# Mutating a nanobody against a bacterial DUF4279 protein

The starting design was a nanobody with no reliably predicted position on its target, a bacterial DUF4279 domain-containing protein. Nothing was measured in a lab: every structure and every effect described here was computed.

Target sequence, possibly one domain of the protein: MRGFLAGKEREEDTYFAYSATLRISGEIPDMDEISATLGLSPTHSHRKGEKRSANGHPYRQDMWSYTPAVERSEPLHRHIDALWLELKPHKRYLMGLKKSLNVDVFAGYRSNCDTAGIEVPHTSLEMFTELEIPFGVSIIVT

Starting nanobody: QVQLQESGGGLVQPGGSLRLSCAASGTIISKRNMGWYRQAPGKERELVASITTKGKTAYAESVEGRFTISRDNVKNTLYLQMNSLKPEDTAMYYCRDKTTNSWGQGTQVTVSS

Structure prediction before any mutation:
């Protein structure tokens, strides 16, 4: 609730964080092909069998993911738009990957504010309709 | 303090060619994923061509076969060779350092008889 500035200390305690991450997972034959085709370096990748920590369980699938470099406090639609900017010319390729791999977008919301809402303009929903993937948001309020 | 300066735009007839340049400072383009983007009036900005740190290139379908992205690592300059230009290529063209999310100011390309 951005209008709640009467208590100056409370503004410094409030945070909002958003993200949108393309995830490609499964048995990925060639991760470098994904990177080259999309013109993107992955922000995270791993192979099935690797461990996230020395005592952790091994990853169950290969993963290639990309999160656009948008300030996390920017509204969710800014993250979605930045991602679609990179992906739109490669729609056919991405749709082709879905035949053998999981392709989705993980949209994140995290805040400490229980009265906030999320607005996504209809123009920012094109990616989900064109790629035929669900629009889902992971919401964490702490 | 990344600075990207585009040049080489202008007015050209259909079927003509232009070469766009993007002089970079505050970044080393051979160590960055770089791209050319364009925005026509009333339209969303779109990716035209990209080049990875390993030199792999990718193109939008609308320009594949006609446009070539390249770079000169000595001059720290990114290029877009644009051949067989069409009226629908008319747009403001932008250079971007995709790693730092830095944009140039743009250069206008107008394809008109």

Residues are numbered sequentially along each chain, without an antibody numbering scheme. Each variant was made from the best design so far and compared with it.

## R96H

R96H, in the binder's CDR3, was predicted to strengthen binding greatly. The nanobody now took up a definite position on the target, although H96 itself made no consistent contact there.

Direct contacts therefore did not explain the gain. One possibility is that the long, positively charged arginine interfered with the shape or approach of CDR3, and the smaller, mostly neutral histidine did not. R96H was carried forward.

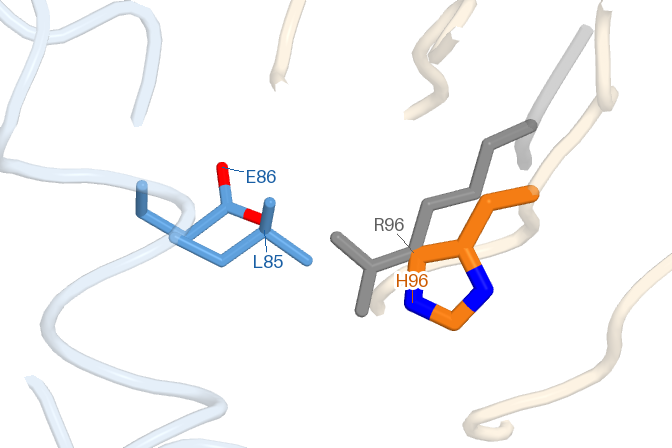
R96H is shown with target L85 and E86, with the old side chain in gray, the new one in orange and target residues in blue. Dashes in these pictures mark polar contacts in a single prediction; the description keeps to bonds found in a majority of the models.

## T53S and N101Y

The variant combining T53S in CDR2 with N101Y in CDR3 scored about level with the best design so far. Binder position 53 only grazed target S41, whether it held threonine or serine.

Binder N101 had rested against target A69 and hydrogen-bonded to its backbone. Tyrosine gave up that bond but spread across target A69, V70 and A82. Wider nonpolar contact may have offset the lost bond, though the two mutations were not tested separately. Neither was kept.

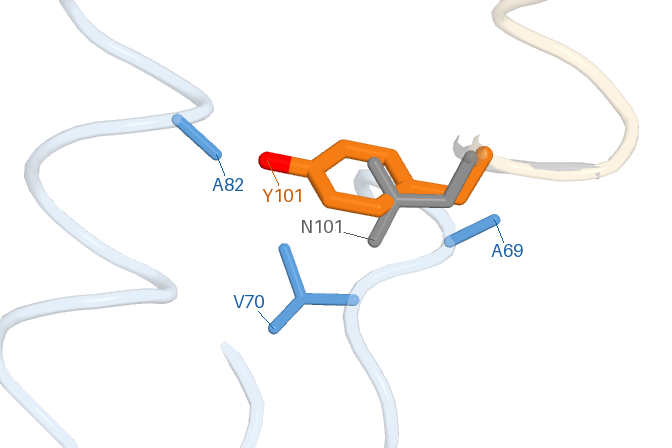
N101Y is shown with target A69, V70 and A82.

## N101P

N101P left predicted binding essentially unchanged. Proline has no hydrogen bond donor, so the bond to the backbone of target A69 disappeared, leaving only faint contact with target A69 and E71. Elsewhere, binder R45 came to rest against target L85, while binder T52 lost its contact with target L40.

Those shifts may have balanced out, and the hydrogen bond from position 101 again looked dispensable. The design retained N101.

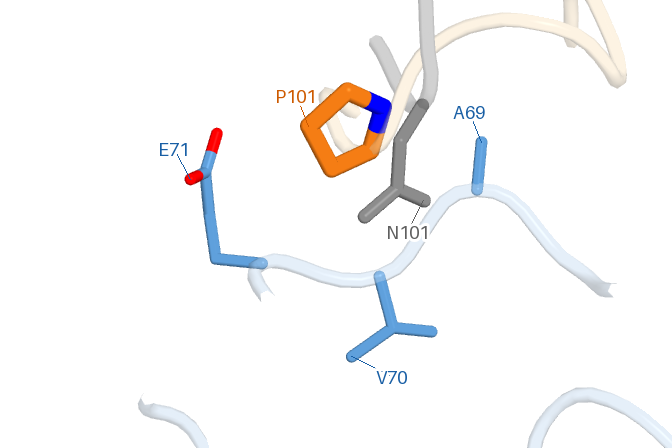
N101P is shown with target A69, V70 and E71.

## K98M

With K98M in CDR3, the nanobody was expected to be a much weaker binder. K98 had lain against target E86, formed a salt bridge with it and donated a hydrogen bond to the backbone of target G39. With methionine, the binder could no longer be placed reliably.

Methionine is long and flexible like lysine but lacks the charged amino group. That suggests the positive tip, which can serve both a carboxylate and a backbone carbonyl, was the important part. The mutation was dropped.

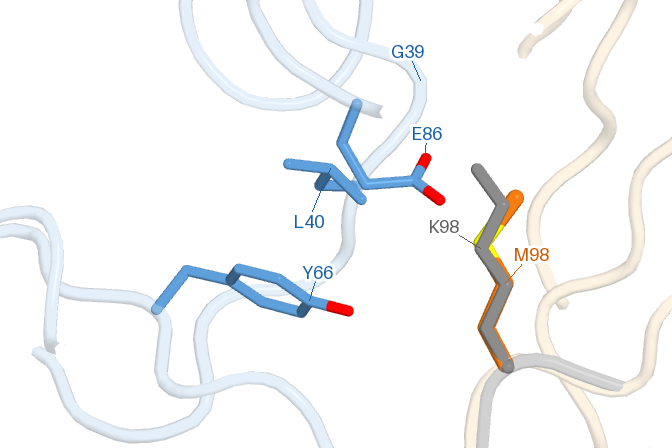
K98M, overlaid on the earlier design's pose, is shown with target G39, L40, Y66 and E86.

## N33S and T52S

Together, N33S in CDR1 and T52S in CDR2 scored far below the best design so far. Binder N33 had hydrogen-bonded to target S41, and binder T52 had sat against target G39 and L40. The variant had no dependable binding position.

Both mutations trimmed side chains facing the same target loop: serine has less reach than asparagine and lacks threonine's methyl group. Either loss, or both, could have loosened the fit. The pair was discarded.

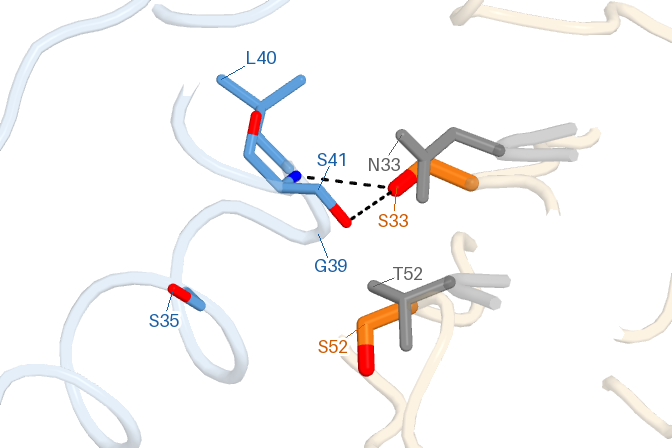
T52S and N33S are shown with target S35, G39, L40 and S41.

## Y59R

Y59R, in CDR2, was predicted to strengthen binding. Tyrosine and arginine both merely brushed target H90. The visible change was elsewhere, as binder N33 gained a hydrogen bond to the backbone of target S41.

The benefit may thus have been indirect, with a change at the rim letting the nanobody settle better against the target loop. Y59R joined R96H in the best design so far.

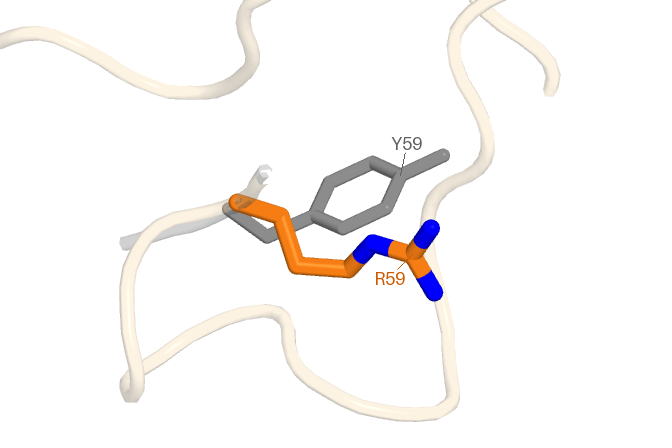
Y59R is shown with no target residue close enough to be drawn.

## N33P and T52G

The pair N33P and T52G was predicted to weaken binding sharply. Binder N33 had been lying against target L40 and S41, with hydrogen bonds to both the side chain and the backbone of S41, while binder T52 covered target G39 and L40. After the mutations, no convincing arrangement of the complex emerged.

Proline cannot reproduce asparagine's hydrogen bonds and restricts the backbone, whereas glycine removes the side chain and adds flexibility. Either could have disturbed this patch, and neither was carried forward.

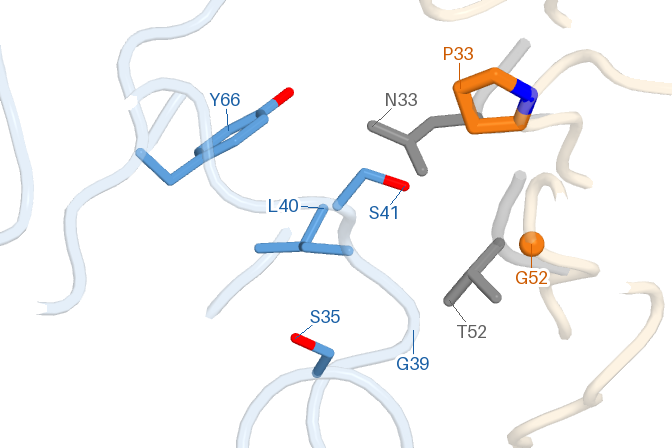
N33P and T52G are shown with target S35, G39, L40, S41 and Y66.

## A58I

The CDR2 mutation A58I scored far below the best design so far. Alanine had been just within reach of target A36, T37, L38, G39 and H90, and with isoleucine the binder's placement became uncertain.

A small residue with light contacts all around may be sitting in a tight space. The bulky, branched isoleucine probably could not fit without pushing the surfaces apart. A58 stayed.

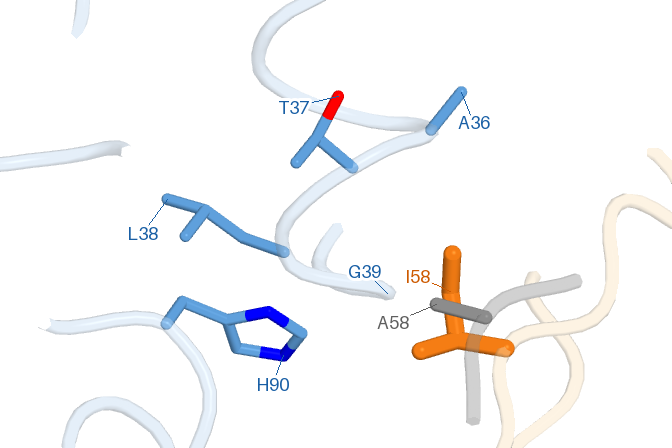
A58I is shown with target A36, T37, L38, G39 and H90.

## K98T

K98T was expected to make a far weaker binder. The lysine had been touching target L40 and E86, in addition to its salt bridge with E86 and its hydrogen bond to the backbone of target G39. The threonine variant had no well-defined position on the target.

Threonine can form hydrogen bonds, but it is short and uncharged. As with methionine, the likely problem was the absence of a positive group reaching these partners. K98 was retained.

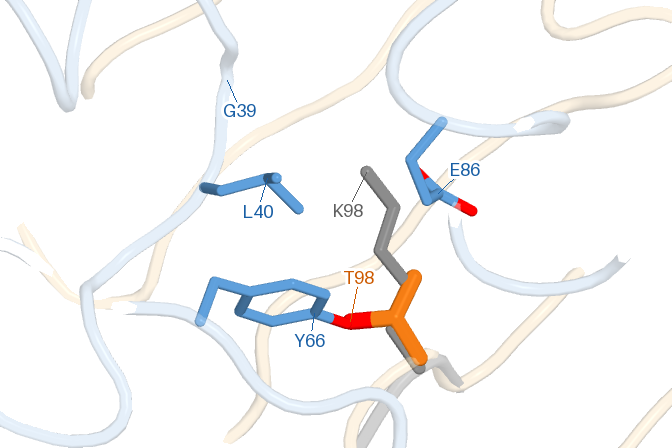
K98T, overlaid on the earlier design's pose, is shown with target G39, L40, Y66 and E86.

## T100R

In CDR3, T100R was predicted to weaken binding. Neither threonine nor arginine made a lasting contact with the target, so the contacts offered no explanation. An effect on the loop that carries binder K98 and N101 is possible. The mutation was not kept.

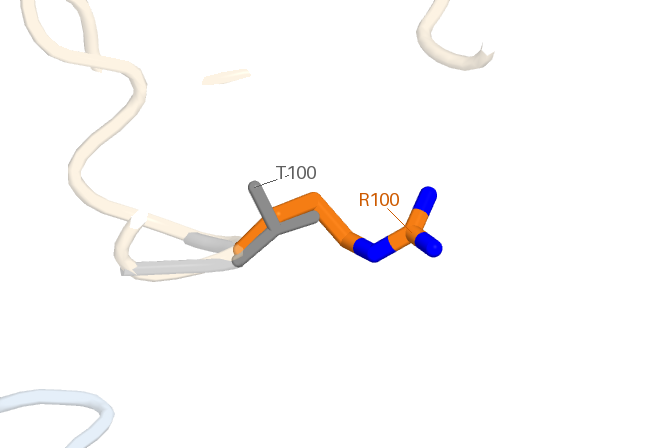
T100R is shown with no target residue near enough to appear.

## N33S and T57F

Combining N33S with the CDR2 mutation T57F made little difference to predicted binding. Serine at binder position 33 lost the hydrogen bonds to target S41 and only skimmed target G39 and S41. Binder position 57 had marginal contact with target A36 before and after.

The N33 hydrogen bonds were evidently not essential in this setting. That casts suspicion on T52S in the earlier pair, but does not settle the matter, since T57F might have compensated and Y59R was now present. The best design so far stayed as it was.

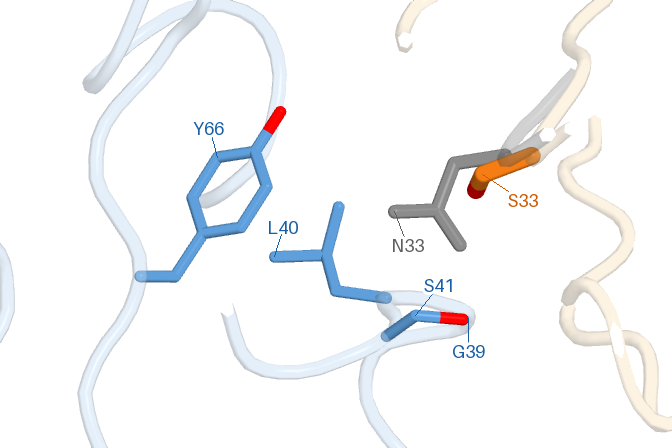
N33S is shown with target G39, L40, S41 and Y66.

## R32N and K56Y

The variant with R32N in CDR1 and K56Y in CDR2 scored above the best design so far. Binder position 32 had no persistent target contact with either side chain. Binder K56 had leaned on target A36, and tyrosine kept that contact while also lying against target D32 and hydrogen-bonding to it.

Tyrosine plausibly suits this helical surface because it offers a ring for packing and a hydroxyl for the aspartate. However, R32N could have contributed indirectly, so the gain belonged to the pair. Both mutations were carried forward.

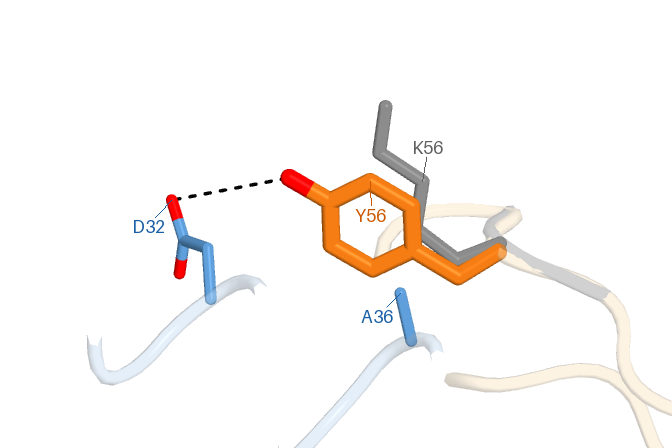
K56Y is shown with target D32 and A36.

## T57I

With T57I, the design was expected to be a weaker binder. Isoleucine, like threonine, hardly reached target A36. The losses appeared at target S41, whose backbone no longer hydrogen-bonded to binder N33, and which also lost a backbone hydrogen bond that binder T53 had been making with it.

The mutation may have shifted CDR2 and its neighbours. Size or nonpolar character alone seems an unlikely cause, since the larger phenylalanine had been tolerated here, albeit in a different background. T57 stayed.

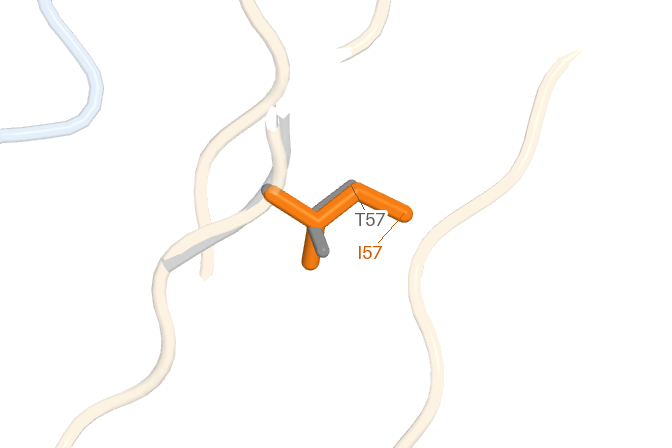
T57I is shown with no target residue within drawing range.

## K98N

K98N was predicted to weaken binding severely. It removed the lysine that bonded to the backbone of target G39, touched target L40 and paired with target E86, and the complex no longer had a trustworthy arrangement.

Asparagine's amide can donate hydrogen bonds, but it is neutral and has less reach. Methionine, threonine and asparagine all lacked a positive charge, which is the simplest explanation for their shared result. The design kept K98.

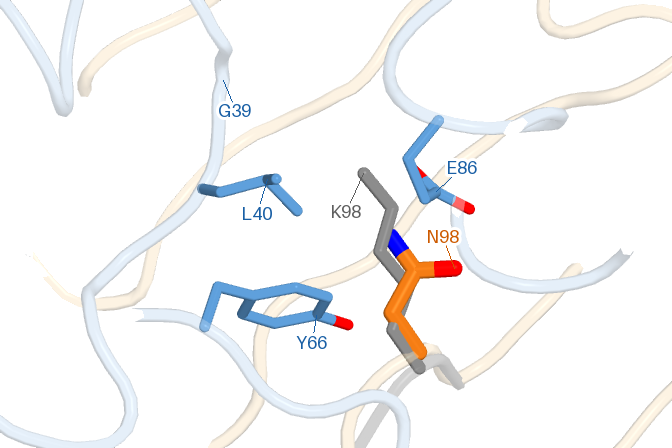
K98N, overlaid on the earlier design's pose, is shown with target G39, L40, Y66 and E86.

## N33H and Y56I

N33H together with Y56I scored far below the best design so far. Histidine still lay against target S41 but made none of asparagine's hydrogen bonds. Isoleucine kept the contact with target A36 but lost both the packing and the hydrogen bond at target D32. In addition, binder S50 came away from target G39, and binder T53 lost its hydrogen bonds with target S41.

Losing polar contacts at both D32 and S41 probably explains the size of the drop, although neither mutation's share was isolated. Both were discarded.

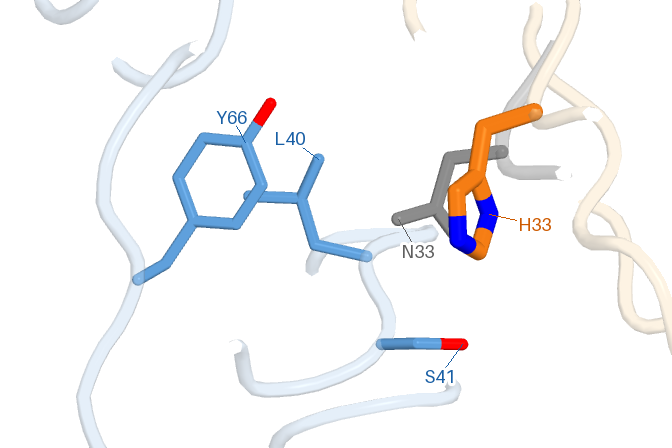
N33H is shown with target L40, S41 and Y66.

## S50G

S50G, in CDR2, scored about the same as the best design so far. Serine had sat against target G39, which glycine only grazed. Binder T52 gained contact with target S41, while binder K98 lost its hydrogen bond to the backbone of target G39.

These changes may have cancelled out. The result also suggested that K98 mattered more for its salt bridge than for that hydrogen bond. S50G was not carried forward.

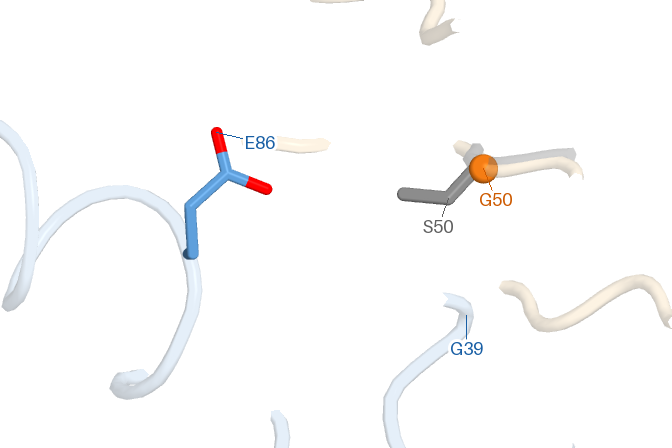
S50G is shown with target G39 and E86.

## The final design

The best design overall carried R32N, K56Y, Y59R and R96H. It was predicted to bind much more strongly than the starting nanobody, and its interface was modelled with confidence.

Final sequence: QVQLQESGGGLVQPGGSLRLSCAASGTIISKNNMGWYRQAPGKERELVASITTKGYTARAESVEGRFTISRDNVKNTLYLQMNSLKPEDTAMYYCHDKTTNSWGQGTQVTVSS

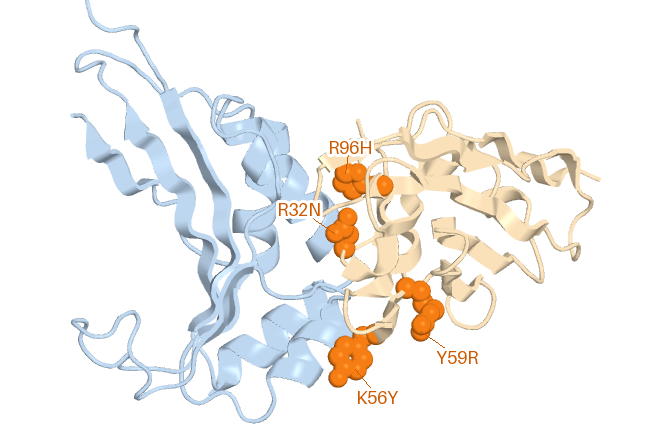
The whole final complex is shown with the target in pale blue, the binder in pale orange and the side chains that differ from the start as orange spheres.

## What this target wants from a binder

The predictions favored a binder that holds the target's G39–S41 loop and pairs a positive charge with target E86. Binder K98 did both, and every neutral replacement tried was very costly. Compact polar side chains at binder N33, S50, T52 and T53 lined the loop, with N33 and T53 hydrogen-bonding to target S41. Smaller residues were tolerated at 50 and 53, and in one pairing at 33, but both variants that trimmed T52 along with changing N33 fared badly.

On the neighbouring target helix, the favored design placed a hydrogen-bonding aromatic, Y56, against D32 and A36, while binder K54 formed a salt bridge with D32. The binder's framework supplied large aromatic and nonpolar side chains: Y37 against target L85 and E86, with a hydrogen bond to E86, L47 against target E86 and P89, and W103 against target L85. Binder E44 sat near the like-charged target E126, a possible liability. Neither K54 nor these framework residues were varied, so their roles rest on the modelled structure alone. Binder position 101, beside target A69, accepted quite different side chains.

Away from the main contacts, the predictions favored histidine over arginine at binder position 96 and arginine over tyrosine at 59. They argued against removing the charge at 98, adding bulk at 58, placing isoleucine at 57 or arginine at 100, and giving up the hydrogen bonds to target D32 and S41 together.